Mutating a minibinder against a Rieske-type ferredoxin subunit

The target is the ferredoxin subunit of nitrite reductase and ring-hydroxylating dioxygenase, from Acidobacteriota.

Target sequence: MIVKLCDAKDLPAAGELKSFRGGKDFEICITPSQEGAGKLLAFDNRCPHQHAPLSAGHMDGCRVVCPYHAWSWDVTTGKSDNAADPDLPRYEVRQYGDEVFIQLPGSAG

Starting binder sequence: SRIEMYEEFVFSAFMVYQEYLRTRKKGNLRKFLVEGERAVREMKREYPGLSPRGQRRLLQIRKTVEFFMRKMRKALRQ

This is the structural model for those sequences.
Amino acid sequence: MIVKLCDAKDLPAAGELKSFRGGKDFEICITPSQEGAGKLLAFDNRCPHQHAPLSAGHMDGCRVVCPYHAWSWDVTTGKSDNAADPDLPRYEVRQYGDEVFIQLPGSAG
Amino acid sequence: SRIEMYEEFVFSAFMVYQEYLRTRKKGNLRKFLVEGERAVREMKREYPGLSPRGQRRLLQIRKTVEFFMRKMRKALRQ
Repeated sequence: MIVKLCDAKDLPAAGELKSFRGGKDFEICITPSQEGAGKLLAFDNRCPHQHAPLSAGHMDGCRVVCPYHAWSWDVTTGKSDNAADPDLPRYEVRQYGDEVFIQLPGSAG
Repeated sequence: SRIEMYEEFVFSAFMVYQEYLRTRKKGNLRKFLVEGERAVREMKREYPGLSPRGQRRLLQIRKTVEFFMRKMRKALRQ
């Protein structure tokens, strides 16, 4: 399903993190890409390790670093440095004019 | 384990910095910085003796502690 996530004016600066509600069941972390103007990266705000809020963490290059225990994931692939670690869920996000929309898993399947 | 101890130290850094953001009181930043400098030195000493996986984990932990310490030092210079 496609959901309005936020107004474009509410986006954080490139390399910064901010979360928004994605419908009823999702909290989404957004960061504008430091490498490309206008490109947005969106992923689950819950750290795959213990569900800490990733938006309270920081970016180290292309990696989001969890504020609780410093686990990190590449936000362009969703992969940890350790293949045994769970992946970070990522979502398609697009800006249309002044609004930002996200593609989320839906009950309509 | 010692990795888990340092992971909990990251959480301590986060909590100290979050309290500063909420209250703007600087009292605990200086205390944490002393403890953080010690922890960073200890992590550097331990690094060569770890497995490659342990080294990757400890390095990420150390960089994260250093990130919070930089934020705290910046806050103290205001």

All structures and binding effects described here are computed predictions, and none has been measured.

Problem: What happens on mutating phenylalanine 67 to valine, in the binder's third helix?

Solution: The mutant ranks higher than the starting design and becomes the current lead. Both side chains rest against target His58, so a small branched hydrocarbon can keep this contact in place of an aromatic ring. The contacts do not show why valine does better here.

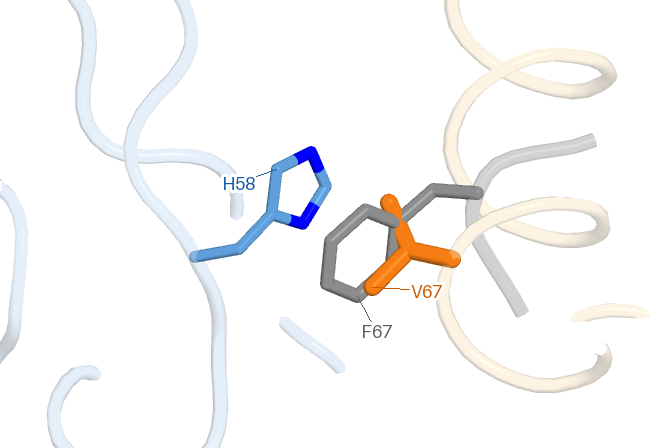
Phenylalanine 67 to valine beside target His58, with the old side chain in gray, the new one in orange and the target in blue. Throughout, dashed lines are the polar contacts of just the one model drawn; the text counts only contacts that most of the models share.

Problem: How does the binder respond to mutating phenylalanine 14 to valine, in its first helix?

Solution: Predicted affinity falls sharply, and Phe14 stays. Its ring lies against target Pro67 and Tyr68, whereas the mutant cannot be placed reliably on the target. Proline and tyrosine both pair well with aromatic rings, and valine is probably too short to cover them.

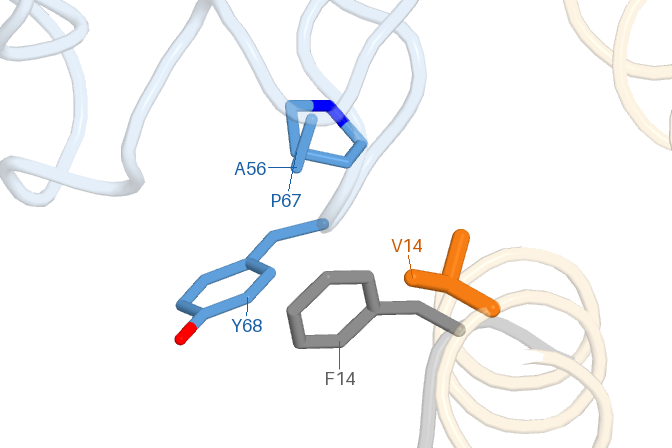
Phenylalanine 14 to valine, with target Ala56, Pro67 and Tyr68.

Problem: What comes of mutating threonine 64 to histidine, in the third helix?

Solution: This is a far poorer predicted binder, and it is dropped. Binder Thr64 nestles against target His58 and Ala70, but with histidine no dependable binding arrangement emerges. The larger ring may not fit where the helix approaches the target.

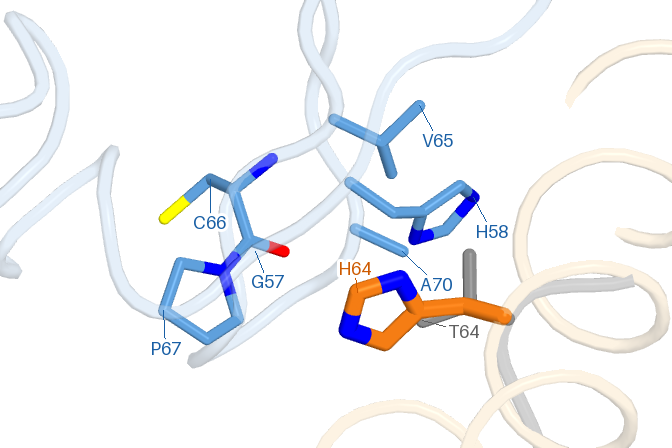
Threonine 64 to histidine, among target His58, Val65, Pro67 and Ala70.

Problem: How does glutamate 7 to aspartate, in the first helix, compare with the current lead?

Solution: It ranks lower, so Glu7 remains. Either acid touches target His69. Aspartate has the same charge on a chain one carbon shorter and may meet the histidine less comfortably, although the contact itself survives.

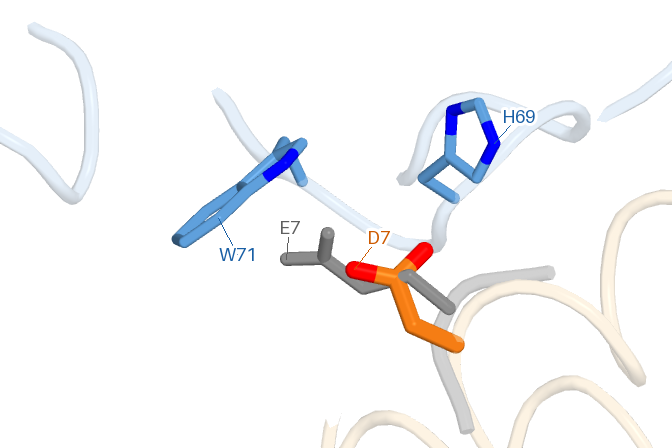
Glutamate 7 to aspartate, near target His69 and Trp71.

Problem: What is the effect of isoleucine 61 to leucine, in the third helix?

Solution: Predicted affinity is about the same, and the current lead is kept. Isoleucine only grazes target Ala70, and leucine grazes both His69 and Ala70. Binder Glu8 loses its hydrogen bond to target His69, with no evident net cost. These similar hydrophobic side chains probably contribute little direct contact.

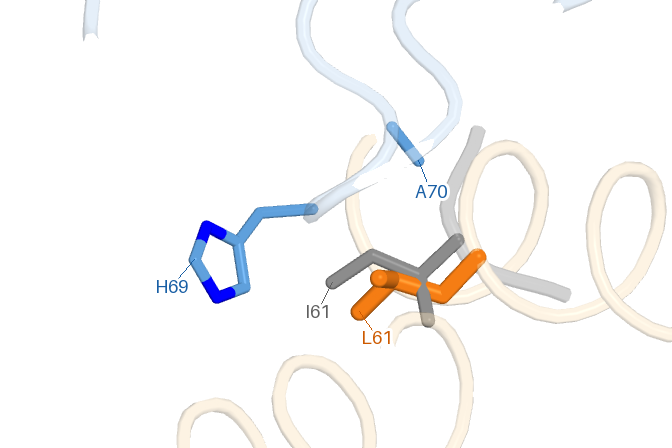
Isoleucine 61 to leucine, near target His69 and Ala70.

Problem: What if lysine 63 to glutamate is combined with lysine 71 to glutamate, both in the third helix?

Solution: The pair is computed to be strongly unfavorable and is discarded. In the current lead, Lys63 forms a salt bridge with target Asp60, while Lys71 brushes target Ala56 and Gly57. The mutant has no trustworthy docked structure. Repulsion between the new Glu63 and target Asp60 is a plausible cause, but the two mutations cannot be separated.

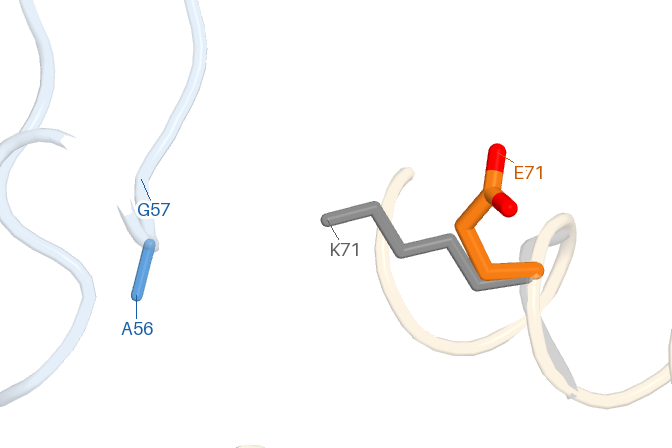
Lysine 71 to glutamate near target Ala56 and Gly57, with the mutant laid onto the earlier design's pose.

Problem: How do arginine 57 to methionine and valine 67 to glutamine fare together in the third helix?

Solution: The mutant ranks far lower, and neither mutation is kept. Binder Arg57 donates hydrogen bonds to the backbone of target His69 and Ala70. Methionine's side chain cannot do this and finds no lasting contact. Binder Gln67 still meets target His58, but binder Gln60 loses its hydrogen bond to target Ser72. The missing polar contacts may account for the fall.

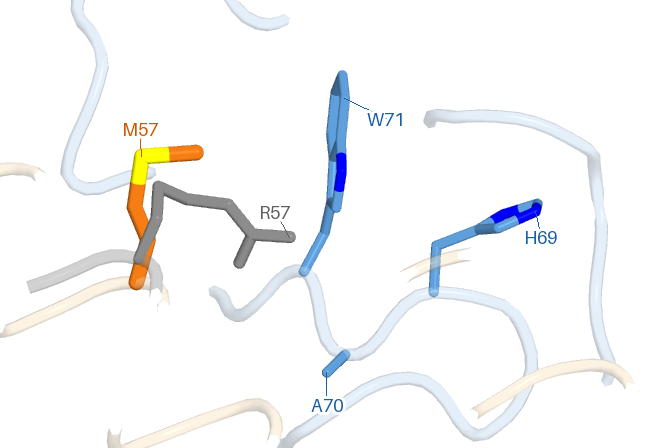
Arginine 57 to methionine, with target His69, Ala70 and Trp71.

Problem: What about arginine 57 to tyrosine with lysine 71 to histidine, in the same helix?

Solution: Predicted affinity falls steeply, leaving the current lead in place. Neither new side chain holds on to the target, so the hydrogen bonds to its His69 and Ala70 backbone vanish, along with the light touch on its Ala56 and Gly57. Arginine's loss is common to this mutant and the previous one, making it the likelier cause, though neither isolates it.

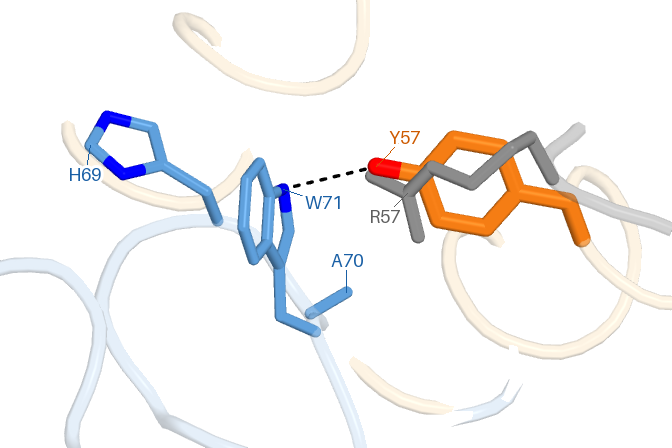
Arginine 57 to tyrosine, with target His69, Ala70 and Trp71.

Problem: What follows from phenylalanine 14 to tyrosine in the first helix and glutamine 60 to leucine in the third?

Solution: This is a better predicted binder, and both mutations join Val67 in the current lead. Tyr14 keeps an aromatic ring on target Pro67 and Tyr68 and also reaches Ala56. Binder position 60 gives up contact with target Ala70 and a hydrogen bond to Ser72, settling instead against target Val65, a natural partner for leucine. Improved packing at either site could explain the gain.

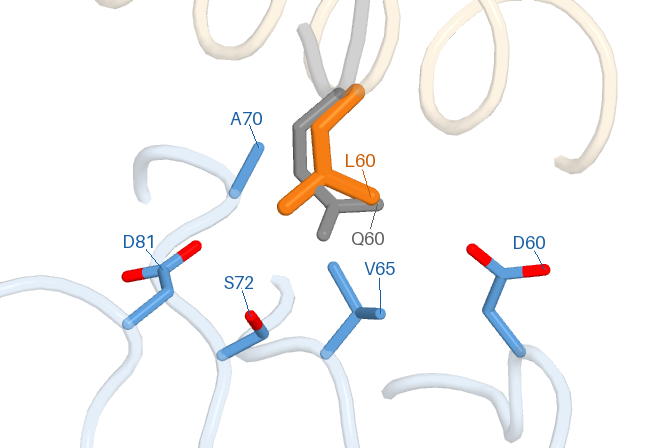
Glutamine 60 to leucine, among target Asp60, Val65, Ala70, Ser72 and Asp81.

Problem: Where do leucine 60 to arginine and phenylalanine 68 to histidine, both in the third helix, leave the design?

Solution: It ranks lower, and the pair is set aside. Arg60 lies along target Val65, Ala70 and Ser72, hydrogen bonds to Ser72 and forms a salt bridge with Asp81, but it also approaches the target's positively charged Arg63. Binder His68 keeps phenylalanine's contact with target Pro67 and adds a hydrogen bond to its backbone, while binder Lys71 gains one to the backbone of target Ala56. Binder Arg57, however, lets go of target His69, Ala70 and Trp71. That loss and the charge repulsion may outweigh the new bonds.

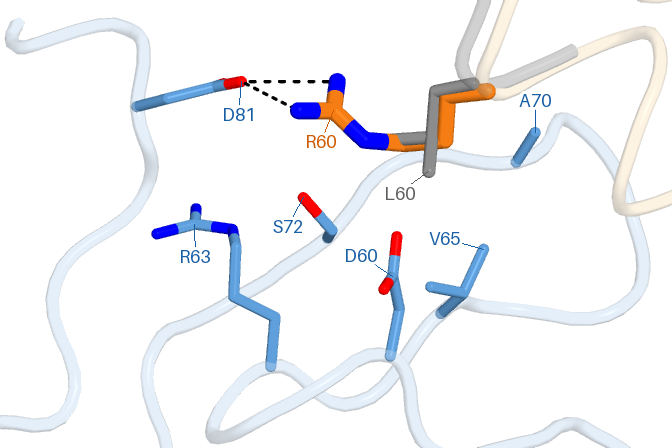
Leucine 60 to arginine, among target Arg63, Val65, Ala70, Ser72 and Asp81.

Problem: What results from glutamate 7 to tyrosine with phenylalanine 11 to leucine, in the first helix?

Solution: The combination is computed to be highly unfavorable and is not retained. Tyr7 still touches target His69, and Leu11 preserves both the packing and the backbone-to-backbone hydrogen bond with target Tyr68. Farther away, binder Arg57 loses its bonds to the backbone of target His69 and Ala70 and its contact with Trp71, suggesting an indirect effect of one or both mutations.

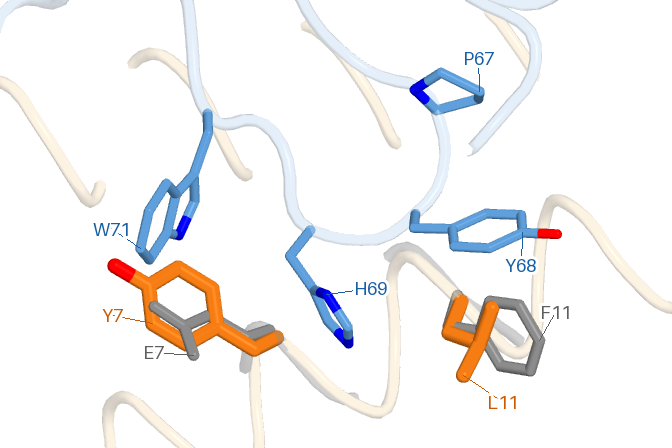
Phenylalanine 11 to leucine and glutamate 7 to tyrosine, with target Pro67, Tyr68, His69 and Trp71.

Problem: What happens with glutamine 18 to glutamate in the first helix and valine 67 to phenylalanine in the third?

Solution: Predicted affinity rises, and this mutant becomes the current lead. Glu18, like glutamine, only skims target Ala56. The restored Phe67 covers target Gly57 as well as His58. Binder Leu60 now also meets target Asp60, and binder Thr64 gains a hydrogen bond to target His58. Since valine ranked higher earlier, the preference at position 67 may depend on the surrounding sequence, or Glu18 may supply the gain.

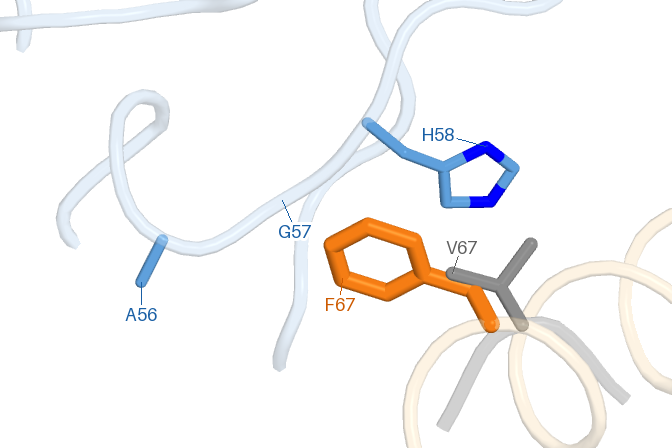
Valine 67 to phenylalanine, beside target Ala56, Gly57 and His58.

Problem: How does the binder take glutamate 4 to proline in the first helix with leucine 60 to glutamine in the third?

Solution: It becomes a poorer predicted binder, so the current lead stands. Position 4 has no persistent target contact in either form. Gln60 trades leucine's packing against target Asp60 and Val65 for hydrogen bonds to Ser72, Asp81 and the Ala70 backbone, and both it and binder Val10 touch target Ala70. The new bonds may not repay the cost of shedding water, or proline may disturb the first helix.

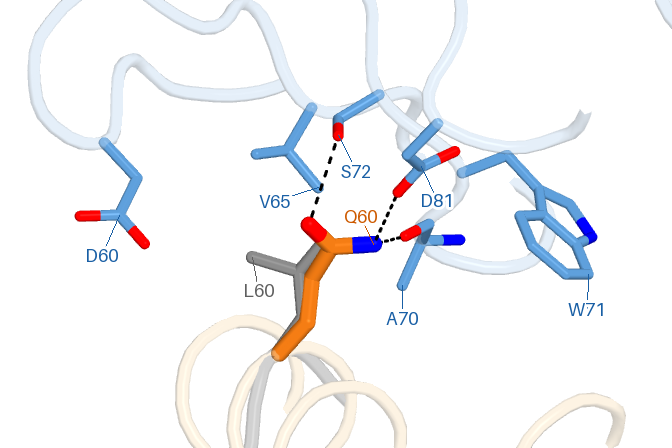
Leucine 60 to glutamine, among target Asp60, Val65, Ala70, Ser72 and Asp81.

Problem: What if glutamate 7 to aspartate in the first helix accompanies phenylalanine 68 to tyrosine in the third?

Solution: The mutant ranks much lower and is dropped. Asp7 stays against target His69. Binder Tyr68 exchanges phenylalanine's contact with target Pro67 for a hydrogen bond to the backbone of target Ala56. Binder Val10 gains contact with target Ala70, but binder Thr64 loses its hydrogen bond to target His58. Aspartate alone was unfavorable in an earlier design, and the altered third-helix contacts may add to that cost.

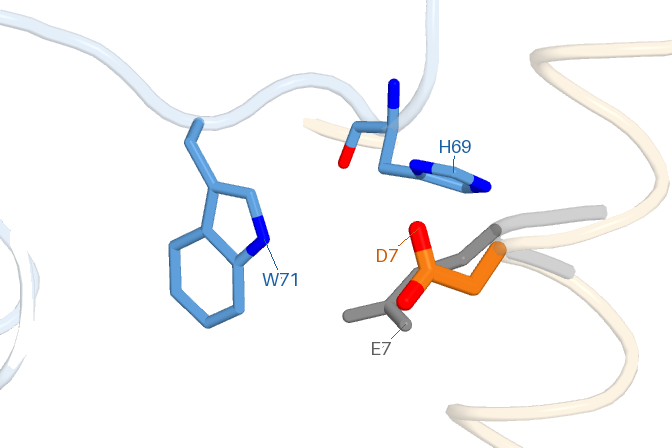
Glutamate 7 to aspartate, beside target His69 and Trp71.

Problem: What does phenylalanine 11 to histidine do in the first helix?

Solution: The mutation is computed to be roughly neutral, and Phe11 is kept. Both rings lean on target Tyr68, and the hydrogen bond between the two backbones persists. That bond uses no side-chain atoms, which may help a more polar ring serve about as well.

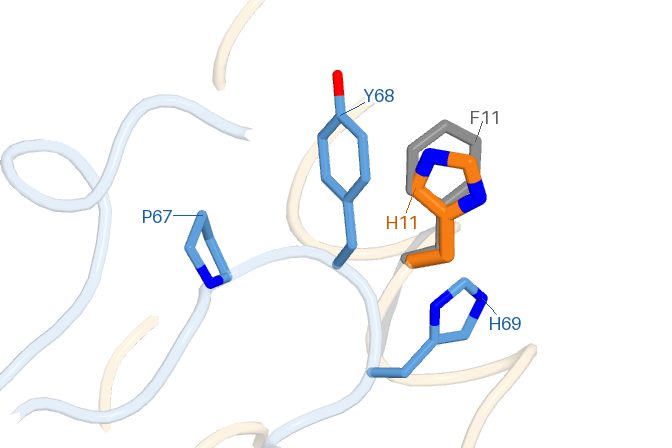
Phenylalanine 11 to histidine, with target Pro67, Tyr68 and His69.

Problem: How do phenylalanine 11 to tyrosine in the first helix and lysine 63 to proline in the third perform?

Solution: Predicted affinity falls, and neither is carried forward. Tyr11 keeps the same contacts with target Tyr68. Pro63 forfeits the salt bridge to target Asp60 and only brushes His58, while binder Leu60 shifts from target Asp60 and Val65 to Ser72. Proline, which is uncharged and tends to distort helices, is the more likely cause, though it is not tested alone.

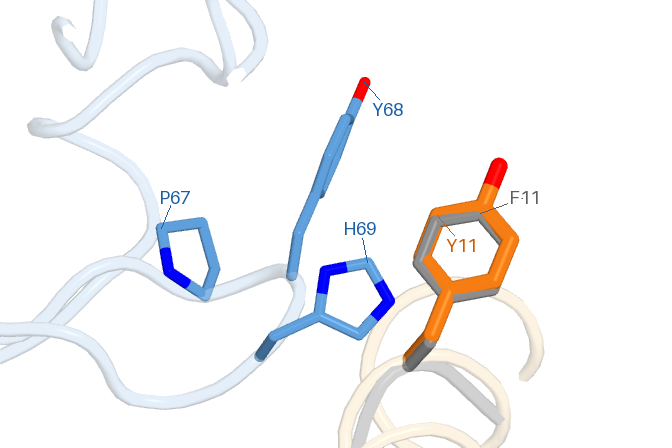
Phenylalanine 11 to tyrosine, with target Pro67, Tyr68 and His69.

Problem: What is the result of leucine 60 to phenylalanine, in the third helix?

Solution: This mutant ranks lower, so Leu60 stays. The ring retains contact with target Asp60 and Val65 and extends to Ser72, and binder Arg56 gains a salt bridge with target Asp81. These added contacts do not explain the decline. Leucine's shape may simply fit the site better.

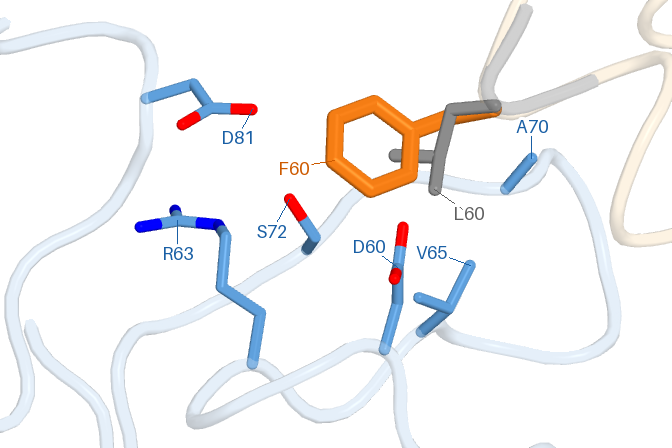
Leucine 60 to phenylalanine, among target Asp60, Arg63, Val65, Ser72 and Asp81.

Problem: What comes of tyrosine 14 to methionine in the first helix with phenylalanine 67 to histidine in the third?

Solution: The result is a much poorer predicted binder, and the current lead is unchanged. Tyr14 covers target Ala56, Pro67 and Tyr68, and Phe67 covers target Gly57 and His58. With both replaced, the binder's placement becomes uncertain. This echoes the valine result at position 14 and suggests a need for an aromatic ring there, although His67 may share the responsibility.

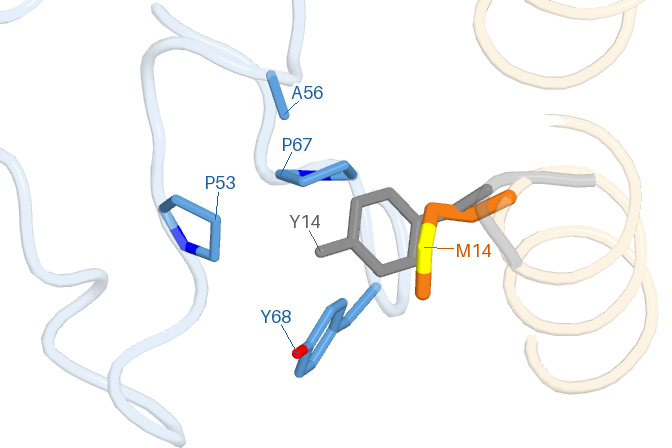
Tyrosine 14 to methionine, with target Pro53, Ala56, Pro67 and Tyr68.

The best design overall carries phenylalanine 14 to tyrosine, glutamine 18 to glutamate and glutamine 60 to leucine, with position 67 back at its original phenylalanine. It ranks far higher than the start, and its interface is predicted with confidence.

Final binder sequence: SRIEMYEEFVFSAYMVYEEYLRTRKKGNLRKFLVEGERAVREMKREYPGLSPRGQRRLLLIRKTVEFFMRKMRKALRQ

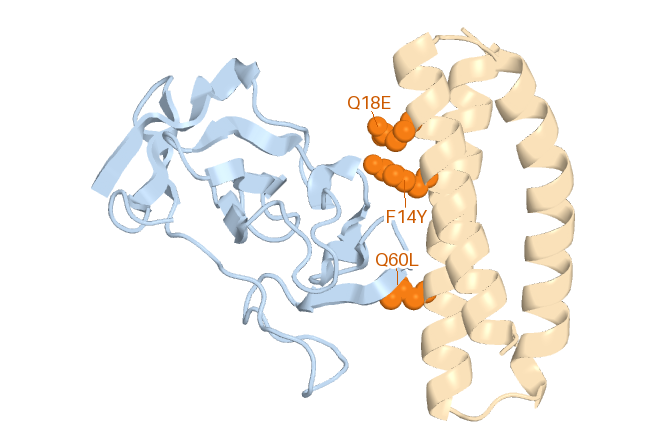
The final complex, with the target in pale blue, the binder in pale orange and the side chains that differ from the start as orange spheres.

On the binder's first helix, the predictions favor an aromatic ring at position 14 over target Pro67 and Tyr68, and glutamate rather than aspartate at position 7, which joins Glu8 and Val10 around target His69. Position 11 pairs its backbone with target Tyr68 and accepts phenylalanine or histidine.

On the third helix, they favor Arg57 for bonding to the backbone of target His69 and Ala70, a medium-sized hydrophobic Leu60 against target Val65, a positive Lys63 opposite target Asp60, and a compact Thr64 beside target His58. Binder Phe68 rests on target Pro67, and position 67 meets target His58 with a hydrophobic side chain whose best size may depend on context.

The predictions argue against shrinking position 14, putting histidine at 64 or putting phenylalanine at 60. With less certainty, because the evidence comes from paired mutations, they also disfavor replacing Arg57, reversing the charge at 63, placing proline in a helix, and trading Leu60 or Phe68 for side chains that offer extra hydrogen bonds.